The target is a bacterial DUF192 domain-containing protein. The site in question spans a short helix carrying aromatic and basic side chains, the neighbouring strands, and the loops around them.

The target sequence is: MKTLRLINVRTQTEIVARCALADKFWTRGKGLLGRASLPADEGILLVPGVSIHMFGMKFPIDAVFLTKDDVVTDFVENLAPGKMHQSKASAGKPHSTLELAAGTIQRVGICIGDKIEREEVAT

The starting design, a 90-residue minibinder, is: DIYSFLIGERKDENGKEVWYVFEYDKKTDKIKVYVYDEKGNKREVTLEEAIKEISGGKEEIIKSVKKYIKLQIELFKNDDEYKQYYEEIN

Predicted complex (target, then binder):
Amino acid sequence: MKTLRLINVRTQTEIVARCALADKFWTRGKGLLGRASLPADEGILLVPGVSIHMFGMKFPIDAVFLTKDDVVTDFVENLAPGKMHQSKASAGKPHSTLELAAGTIQRVGICIGDKIEREEVAT
Amino acid sequence: DIYSFLIGERKDENGKEVWYVFEYDKKTDKIKVYVYDEKGNKREVTLEEAIKEISGGKEEIIKSVKKYIKLQIELFKNDDEYKQYYEEIN
């Protein structure tokens, strides 16, 4: 499974240093399930994914929904275990879901319409 | 055409993780639900049983699971892009 570094183009800031790319049924479906926590420098990008469920999760997270061009079209902060969220299309049709440690959106300043740049992390 | 997606996770009585997979058969308009273990073994359960186990009986979670399932089926029926990705299992 590939690891990505994600950068907000507008602010030139790192969103997450080590983001797993989950683009297969089981990796995408499992996401962060079974984890006890998520470090602030880790995340997971689910492709495709336009909704998120927290059924079986043990901690809250932030979620960012991206278009196929990696433009932020919706987000939800501090989504609690047992909840779900269906992405809006405020800046275009949602395609992927970026799951981050709770509080990351506020800390790095993510806005609707922001472009996210992907960098593959060297192995 | 069979459309599958995860609808939940829990630990079983032995502390092992299990995952609930919802299957929708477009040709028959019928559903099945399976519970998978860590070794990939599966057993069929009813949707009612799956929702009860996932939710722990909490009404707000039951409502969320049902809403999520409805939305996923609608996406599969109406969006060819999503249909292609979810067919990877079958």
């Amino acid at each position: 499974m590939k690891t990505l570094r994600l950068i907000n183009v507008r602010t030139q800031t790192e969103i997450v240093a080590r983001c797993a790319l989950a683009d297969k049924f089981w990796t995408r479906g499992k996401g962060l399930l079974g984890r006890a926590s998520l470090p602030a420098d880790e995340g997971i990008l689910l492709v495709p994914g336009v909704s998120i469920h927290m059924f079986g999760m043990k901690f809250p997270i932030d979620a960012v929904f991206l278009t196929k061009d990696d433009v932020v079209t919706d987000f939800v902060e501090n989504l609690a275990p047992g909840k779900m969220h269906q992405s809006k299309a405020s800046a275009g049709k949602p395609h992927s879901t970026l799951e981050l440690a709770a509080g990351t959106i506020q800390r790095v300043g993510i806005c609707i319409g922001d472009k996210i740049e992907r960098e593959e992390v060297a192995t | 055409d069979i459309y599958s997606f995860l609808i939940g996770e829990r630990k079983d009585e032995n502390g092992k993780e299990v995952w609930y997979v919802f299957e929708y058969d477009k040709k028959t308009d019928k559903i099945k639900v399976y519970v998978y273990d860590e070794k990939g073994n599966k057993r069929e359960v009813t949707l009612e049983e799956a929702i009860k186990e996932i939710s722990g009986g909490k009404e707000e979670i039951i409502k969320s699971v049902k809403k999520y399932i409805k939305l996923q089926i609608e996406l599969f029926k109406n969006d060819d892009e999503y249909k292609q990705y979810y067919e990877e299992i079958n």

All structures and outcomes here are computed, so each verdict reflects a predicted interface and not an assay. Every mutation is in the binder, and each mutant is compared with the reference, the best design up to that point.

The first mutant is S64N, in the binder's second helix, where Ser64 rests against target Phe55. Computed binding goes up, and this becomes the reference. Asn64 keeps Phe55, adds contact with target Met84, and hydrogen-bonds to the backbone of target Gly82. The longer amide probably reaches both partners more easily than a hydroxyl can.

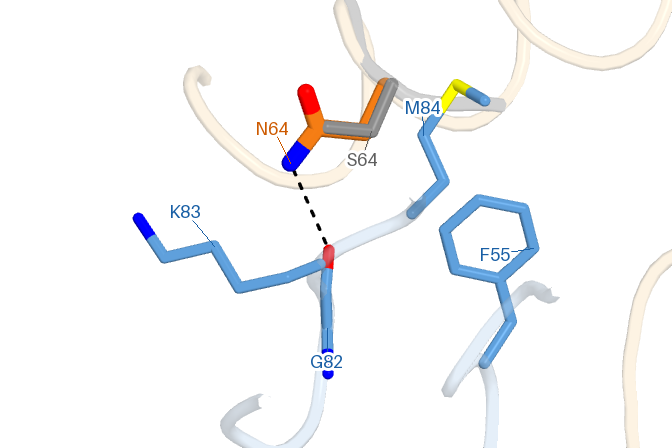
S64N beside target Phe55, Gly82, Lys83 and Met84, with the old side chain gray, the new one orange and target residues blue. Dashes in these pictures mark polar contacts in a single prediction; the description keeps to bonds found in a majority of the models.

L6Y changes a first-strand leucine that touches target Phe25, Trp26, Gly29 and Lys30 and makes a backbone hydrogen bond to His53. The mutant ranks far worse. Tyr6 hydrogen-bonds to the target helix backbone but gives up Trp26, Lys30 and His53, and binder Glu9 loses its backbone bond to target Phe55. The ring seems too large to sit where leucine does.

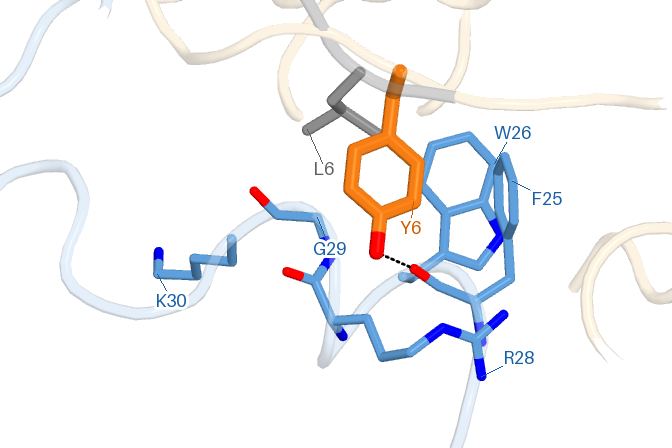
L6Y with target Phe25, Trp26, Arg28, Gly29 and Lys30.

Y68D replaces a second-helix tyrosine lying against target His53, Phe55 and Met84. By the model, this mutant is far less likely to bind, and it cannot be placed reliably on the target. Aspartate presumably removes a broad packing surface and puts a charge among largely nonpolar neighbours.

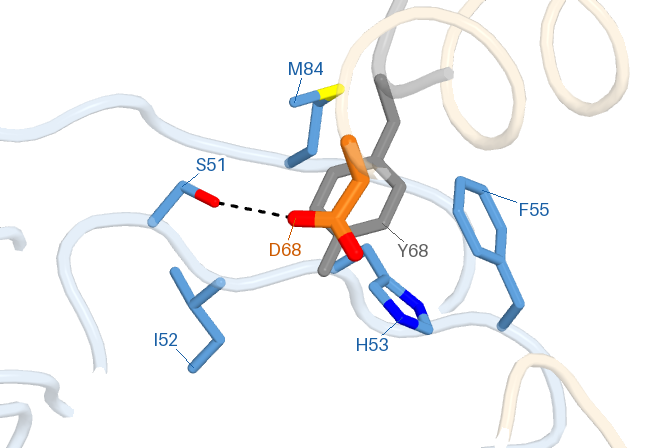
Y68D with target Ser51, Ile52, His53, Phe55 and Met84.

Next come F5H, E81Y and E88R together. Binder Phe5 and Glu88 only graze target Phe25, while Glu81, in the third helix, forms salt bridges with target Lys68 and Lys93. The ranking hardly moves, so the reference stays. Tyr81 lies against Lys93 and hydrogen-bonds to the backbone of target Pro94, His5 remains peripheral, and Arg88 has no stable partner. Gains and losses may cancel.

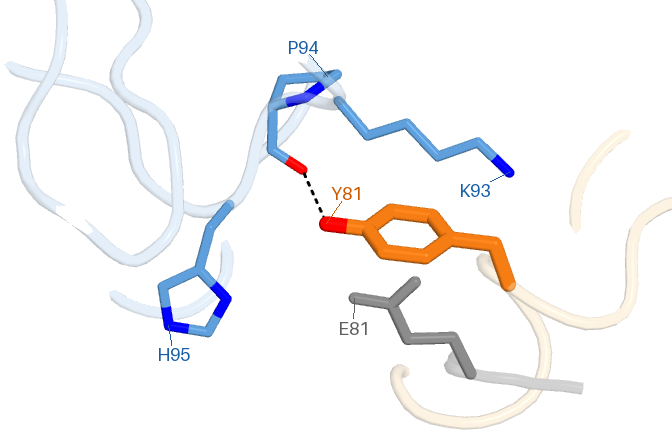
E81Y with target Lys93, Pro94 and His95, the old binder overlaid on the new pose.

L71S alters a second-helix leucine in contact with target Met84 and Gln86. Computed binding drops sharply, and the binder's position becomes uncertain. Serine is probably too small and polar to cover this patch, and it also supports a helix less well.

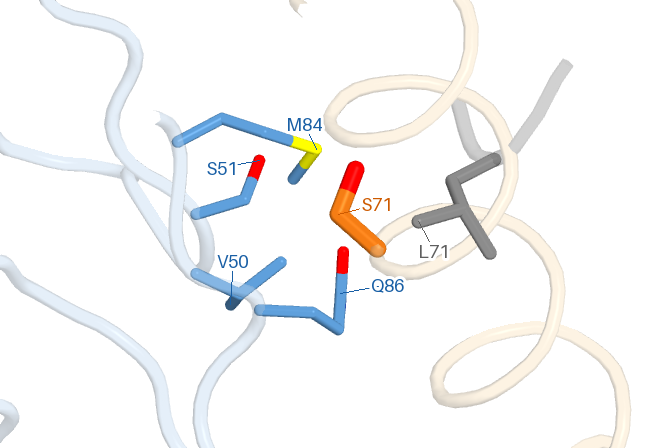
L71S, overlaid on the earlier pose, with target Val50, Ser51, Met84 and Gln86.

In the same helix, E60M replaces a glutamate that forms a salt bridge with target Lys83. It ranks far worse, with no dependable docking arrangement. Methionine cannot pair with lysine, so the lost charge is a plausible cause, though one exposed salt bridge may not explain so large a fall.

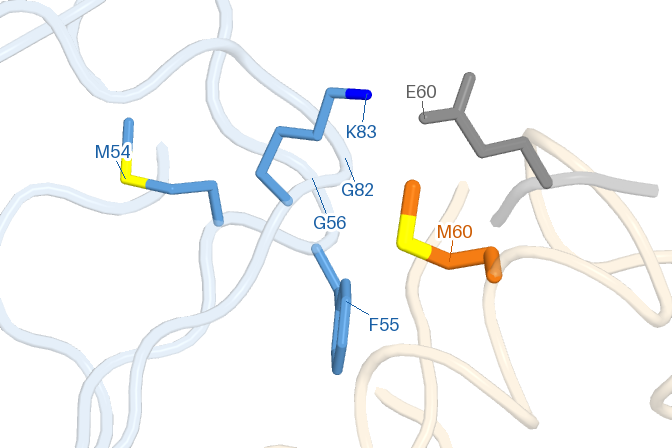
E60M, overlaid on the earlier pose, with target Phe55, Gly82 and Lys83.

S4D, N64D and D79E arrive as a set. Binder Ser4 touches target Phe25, Asn64 meets Phe55, Met84 and the Gly82 backbone, and Asp79 pairs with Lys93. The model finds binding much less likely and settles on no clear pose. Aspartate lacks asparagine's hydrogen-bond donor, and two new charges would sit beside aromatic rings, but no single mutation can be blamed.

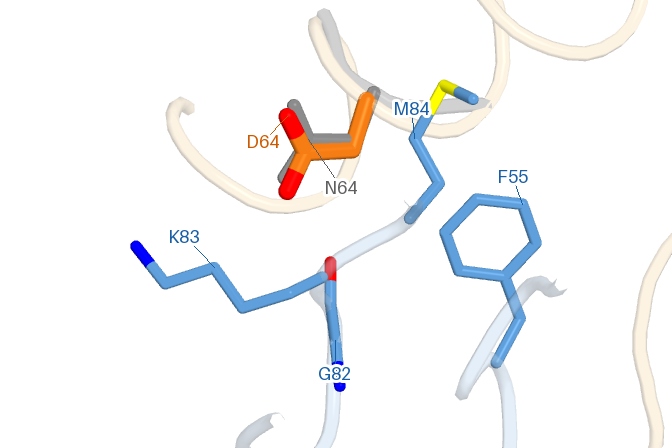
N64D, overlaid on the earlier pose, with target Phe55, Gly82, Lys83 and Met84.

The next mutant combines E9R, W19Y and E87P. Glu9, in a binder loop, touches target Leu33 and bonds backbone to backbone with Phe55. Binder Trp19, in the third strand, lies on target Trp26 and Lys30, and Glu87 has no regular partner. Computed binding rises, and all three are carried forward. Arg9 adds contact with target Gly34 and Gly56, including a hydrogen bond to the Gly56 backbone, although it approaches the like-charged Lys58. Tyr19 keeps the same partners and Pro87 gains none. Binder Glu38 also forms a salt bridge with target Lys30. The extra contacts may help, but the credit belongs to the set.

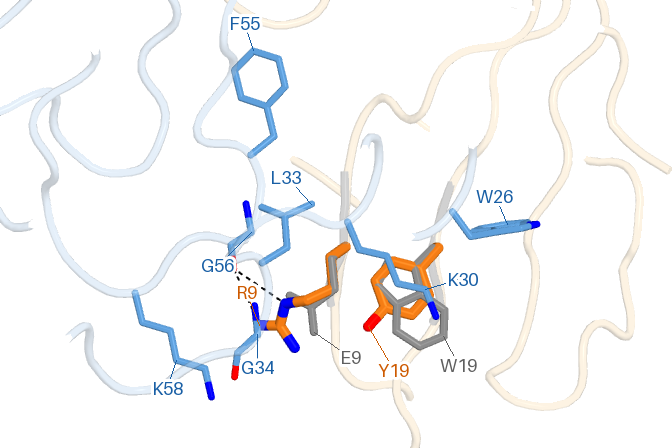
E9R and W19Y with target Trp26, Lys30, Leu33, Gly34, Phe55, Gly56 and Lys58.

Among the residues changed by E17R, L71N and D80P, only Leu71 steadily touches the target, at Met84. This combination ranks far below the reference. Asn71 hydrogen-bonds to target Gln86 but leaves Met84, and binder Leu6 loses most of its packing. Together with L71S, this suggests that position 71 needs a hydrophobic side chain, though the other two mutations could contribute.

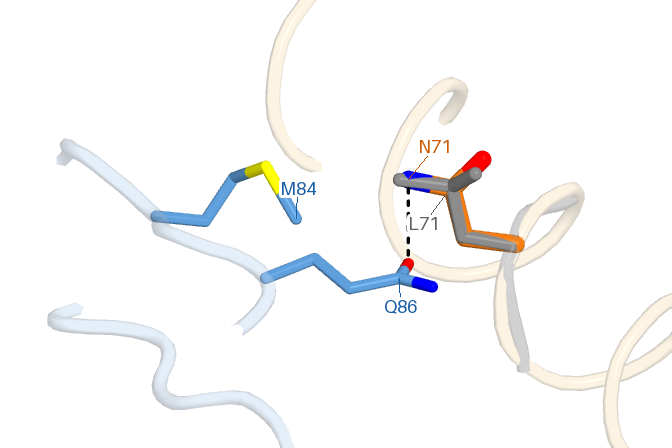
L71N with target Met84 and Gln86.

L6P, Y19F and N64A affect the leucine against the target helix, the tyrosine on target Trp26 and Lys30, and the asparagine bonded to target Gly82. Computed binding falls a long way. Pro6 retains only the backbone bond to target His53, Phe19 trades Lys30 for Gly29, and Ala64 keeps Phe55 but loses the hydrogen bond. Proline also suits strands poorly, so there are several possible causes.

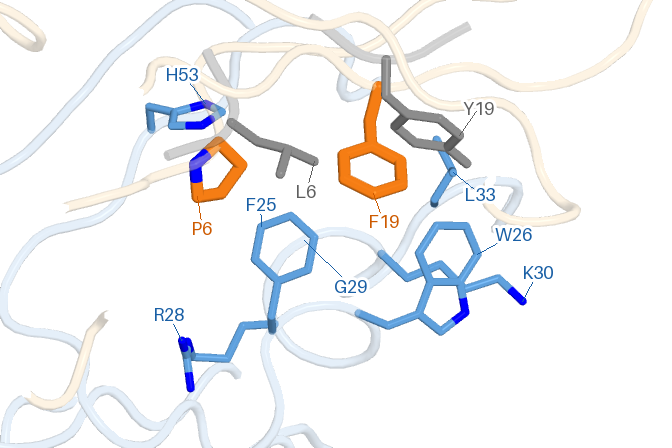
L6P and Y19F with target Phe25, Trp26, Gly29, Lys30 and His53.

I61L swaps a second-helix isoleucine, which touches target Gly82, for its isomer. The mutant ranks worse. Leu61 still touches Gly82, but binder Arg9 loses its hydrogen bonds to target Phe55 and Gly56. The local contacts do not explain the drop, although different branching might shift the surrounding packing.

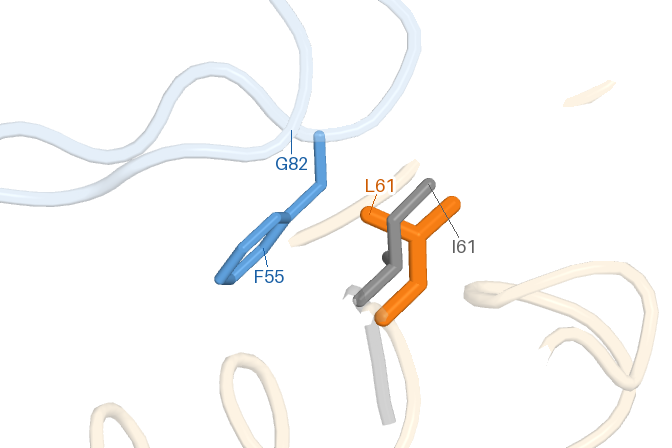
I61L with target Phe55 and Gly82.

I54F changes a first-helix residue that only brushes target Phe55. Binding becomes far less likely by the model. Phe54 does contact target Phe55 and Gly56, but binder Ser4 loses Phe25, and Leu6 loses Lys30 and its His53 bond. The added bulk probably pushes the first strand out of position.

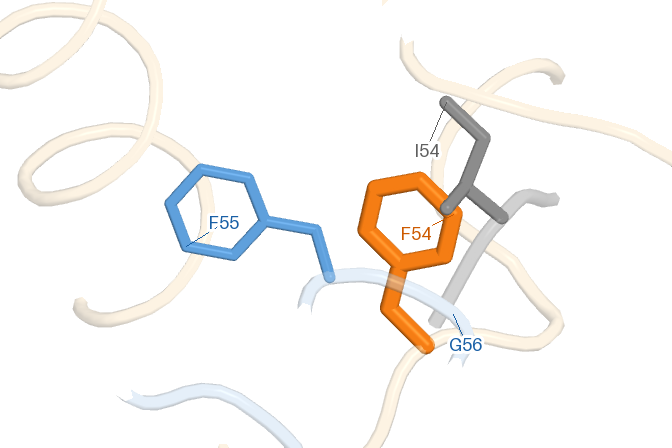
I54F with target Phe55 and Gly56, the old binder overlaid on the new pose.

Now take R9Q, Y19W and E23S. Binder Arg9 spans target Leu33, Gly34, Phe55 and Gly56 near Lys58, Tyr19 lies on Trp26 and Lys30, and Glu23 makes no lasting contact. This mutant ranks better and becomes the reference. Gln9 touches only Leu33, the restored Trp19 keeps both partners, and Ser23 has no steady contact either. Binder Leu6 loses Lys30 and its His53 bond, but Ile7, Ile54 and Ile61 now close around target Phe55, and neither position 9 nor binder Lys11 puts a positive charge near Lys58. Better burial and less repulsion are plausible reasons, with no mutation isolated.

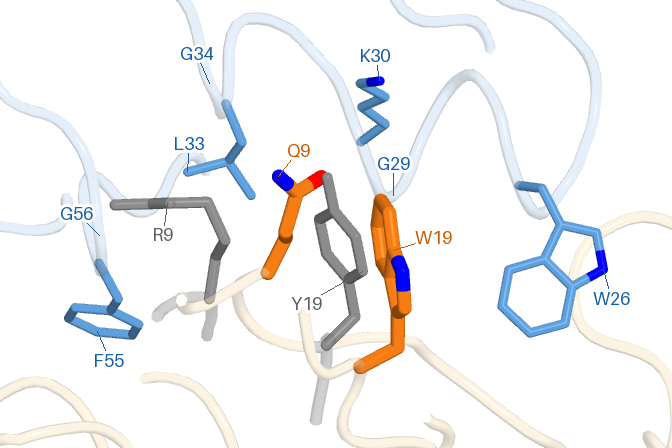
R9Q and Y19W with target Trp26, Lys30, Leu33, Phe55 and Gly56.

F5L, E60D and N64S follow. Binder Phe5 skims target Phe25, Glu60 has no steady partner in this reference, and Asn64 contacts target Phe55, Met84 and Gly82. Computed binding goes down. Leu5 and Asp60 make only marginal contact, while Ser64 manages the Gly82 hydrogen bond but misses Met84. Binder Ile7 and Ile61 also leave Phe55. Asparagine's advantage may therefore include packing, though the other mutations cloud the comparison.

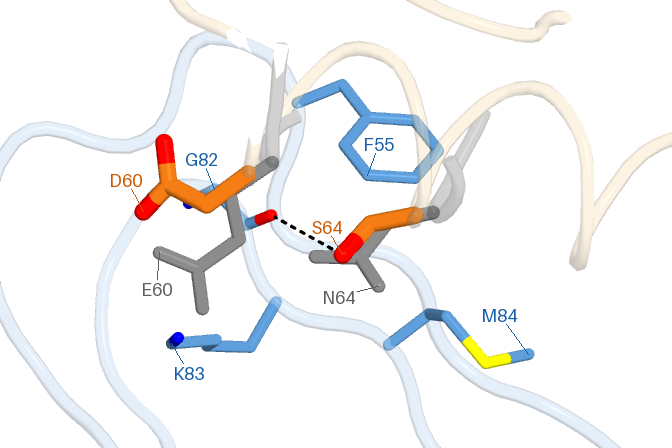
N64S and E60D with target Phe55, Gly82, Lys83 and Met84.

With I54W, E60D and E81D, the residues replaced are the isoleucine on target Phe55, the unpaired Glu60, and the glutamate paired with target Lys68. The result ranks much worse. None of the new side chains holds a steady target contact, and binder Ile61 loses Phe55. As with I54F, a large ring seems to fit poorly, though the lost salt bridge may also matter.

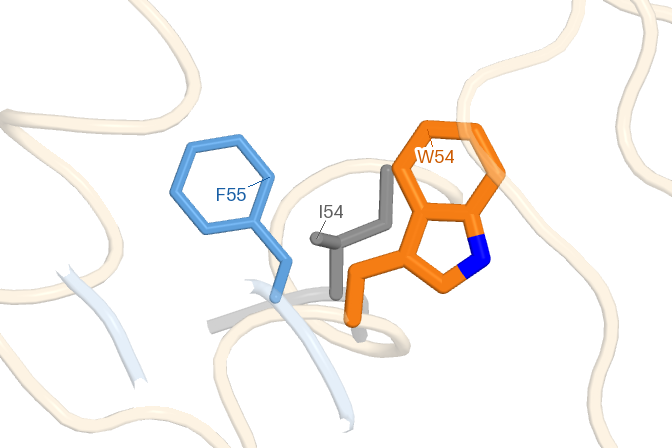
I54W with target Phe55.

V21T puts a hydroxyl on a third-strand residue that touches target Trp26. Computed binding is essentially unchanged, and the reference is kept. Thr21 makes only light contact with Trp26, while binder Trp19 picks up target Gly29. Threonine's valine-like shape probably makes it tolerable.

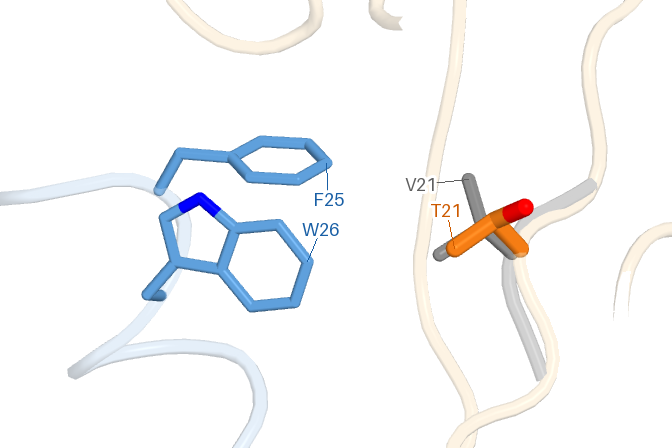
V21T with target Phe25 and Trp26.

F5L, Q9Y and V21L change residues that respectively graze target Phe25, touch Leu33 and touch Trp26. The mutant ranks about level with the reference and is not adopted. Tyr9 adds target Gly34, Gly56 and the backbone bond to Phe55, Leu21 shifts to Phe25, and Leu5 stays marginal. Meanwhile binder Trp19 loses Trp26 and Ile7 loses Phe55, which may offset the gains.

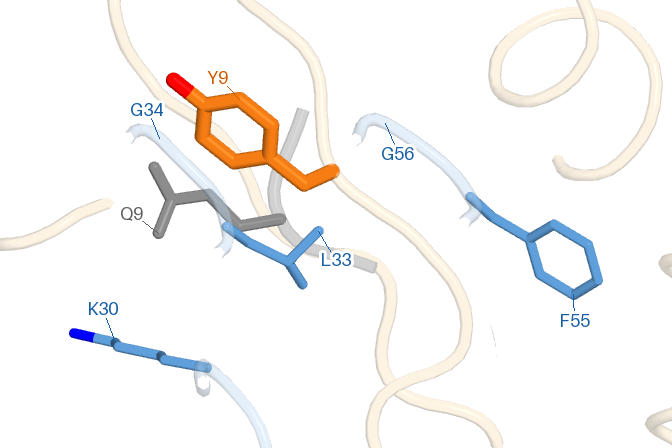
Q9Y with target Lys30, Leu33, Gly34, Phe55 and Gly56.

The best design overall comes from the R9Q, Y19W and E23S mutant and differs from the start by E9Q, E23S, S64N and E87P. It ranks far better than the starting design, and its predicted interface is confident.

Its sequence is: DIYSFLIGQRKDENGKEVWYVFSYDKKTDKIKVYVYDEKGNKREVTLEEAIKEISGGKEEIIKNVKKYIKLQIELFKNDDEYKQYYPEIN

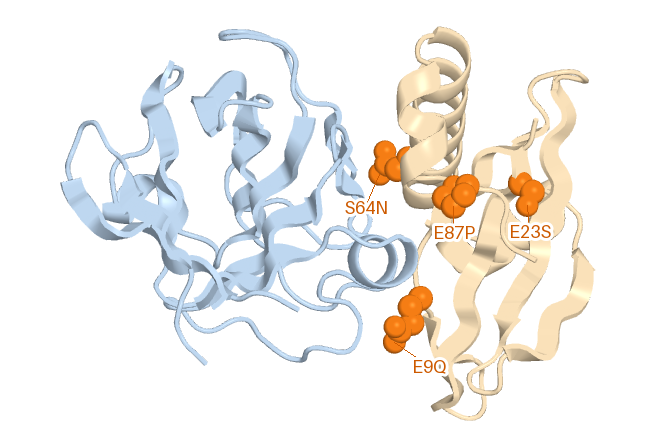
The final complex, with the target pale blue, the binder pale orange, and side chains that differ from the start as orange spheres.

For this target, the predictions favor a close hydrophobic fit around its Phe55, supplied by binder Ile7, Ile54, Ile61, Val65 and Tyr68. They favor leucine at binder position 6 against target Phe25 and Trp26, with an aromatic neighbour at 19. Along the second helix, they prefer Tyr68 over target His53 and Met84, leucine at 71 near Met84 and Gln86, and asparagine at 64 to combine packing with a hydrogen bond to the Gly82 backbone. Acidic residues at binder positions 60, 79 and 81 suit the target's lysines, although those salt bridges come and go, and positions 5, 9 and 21 look more forgiving.

The changes to avoid, by the model, are large rings at 6 or 54, small polar or charged replacements at 68 or 71, methionine at 60, and even leucine at 61. A new contact or hydrogen bond is not predicted to pay off when it comes at the expense of the packing already there.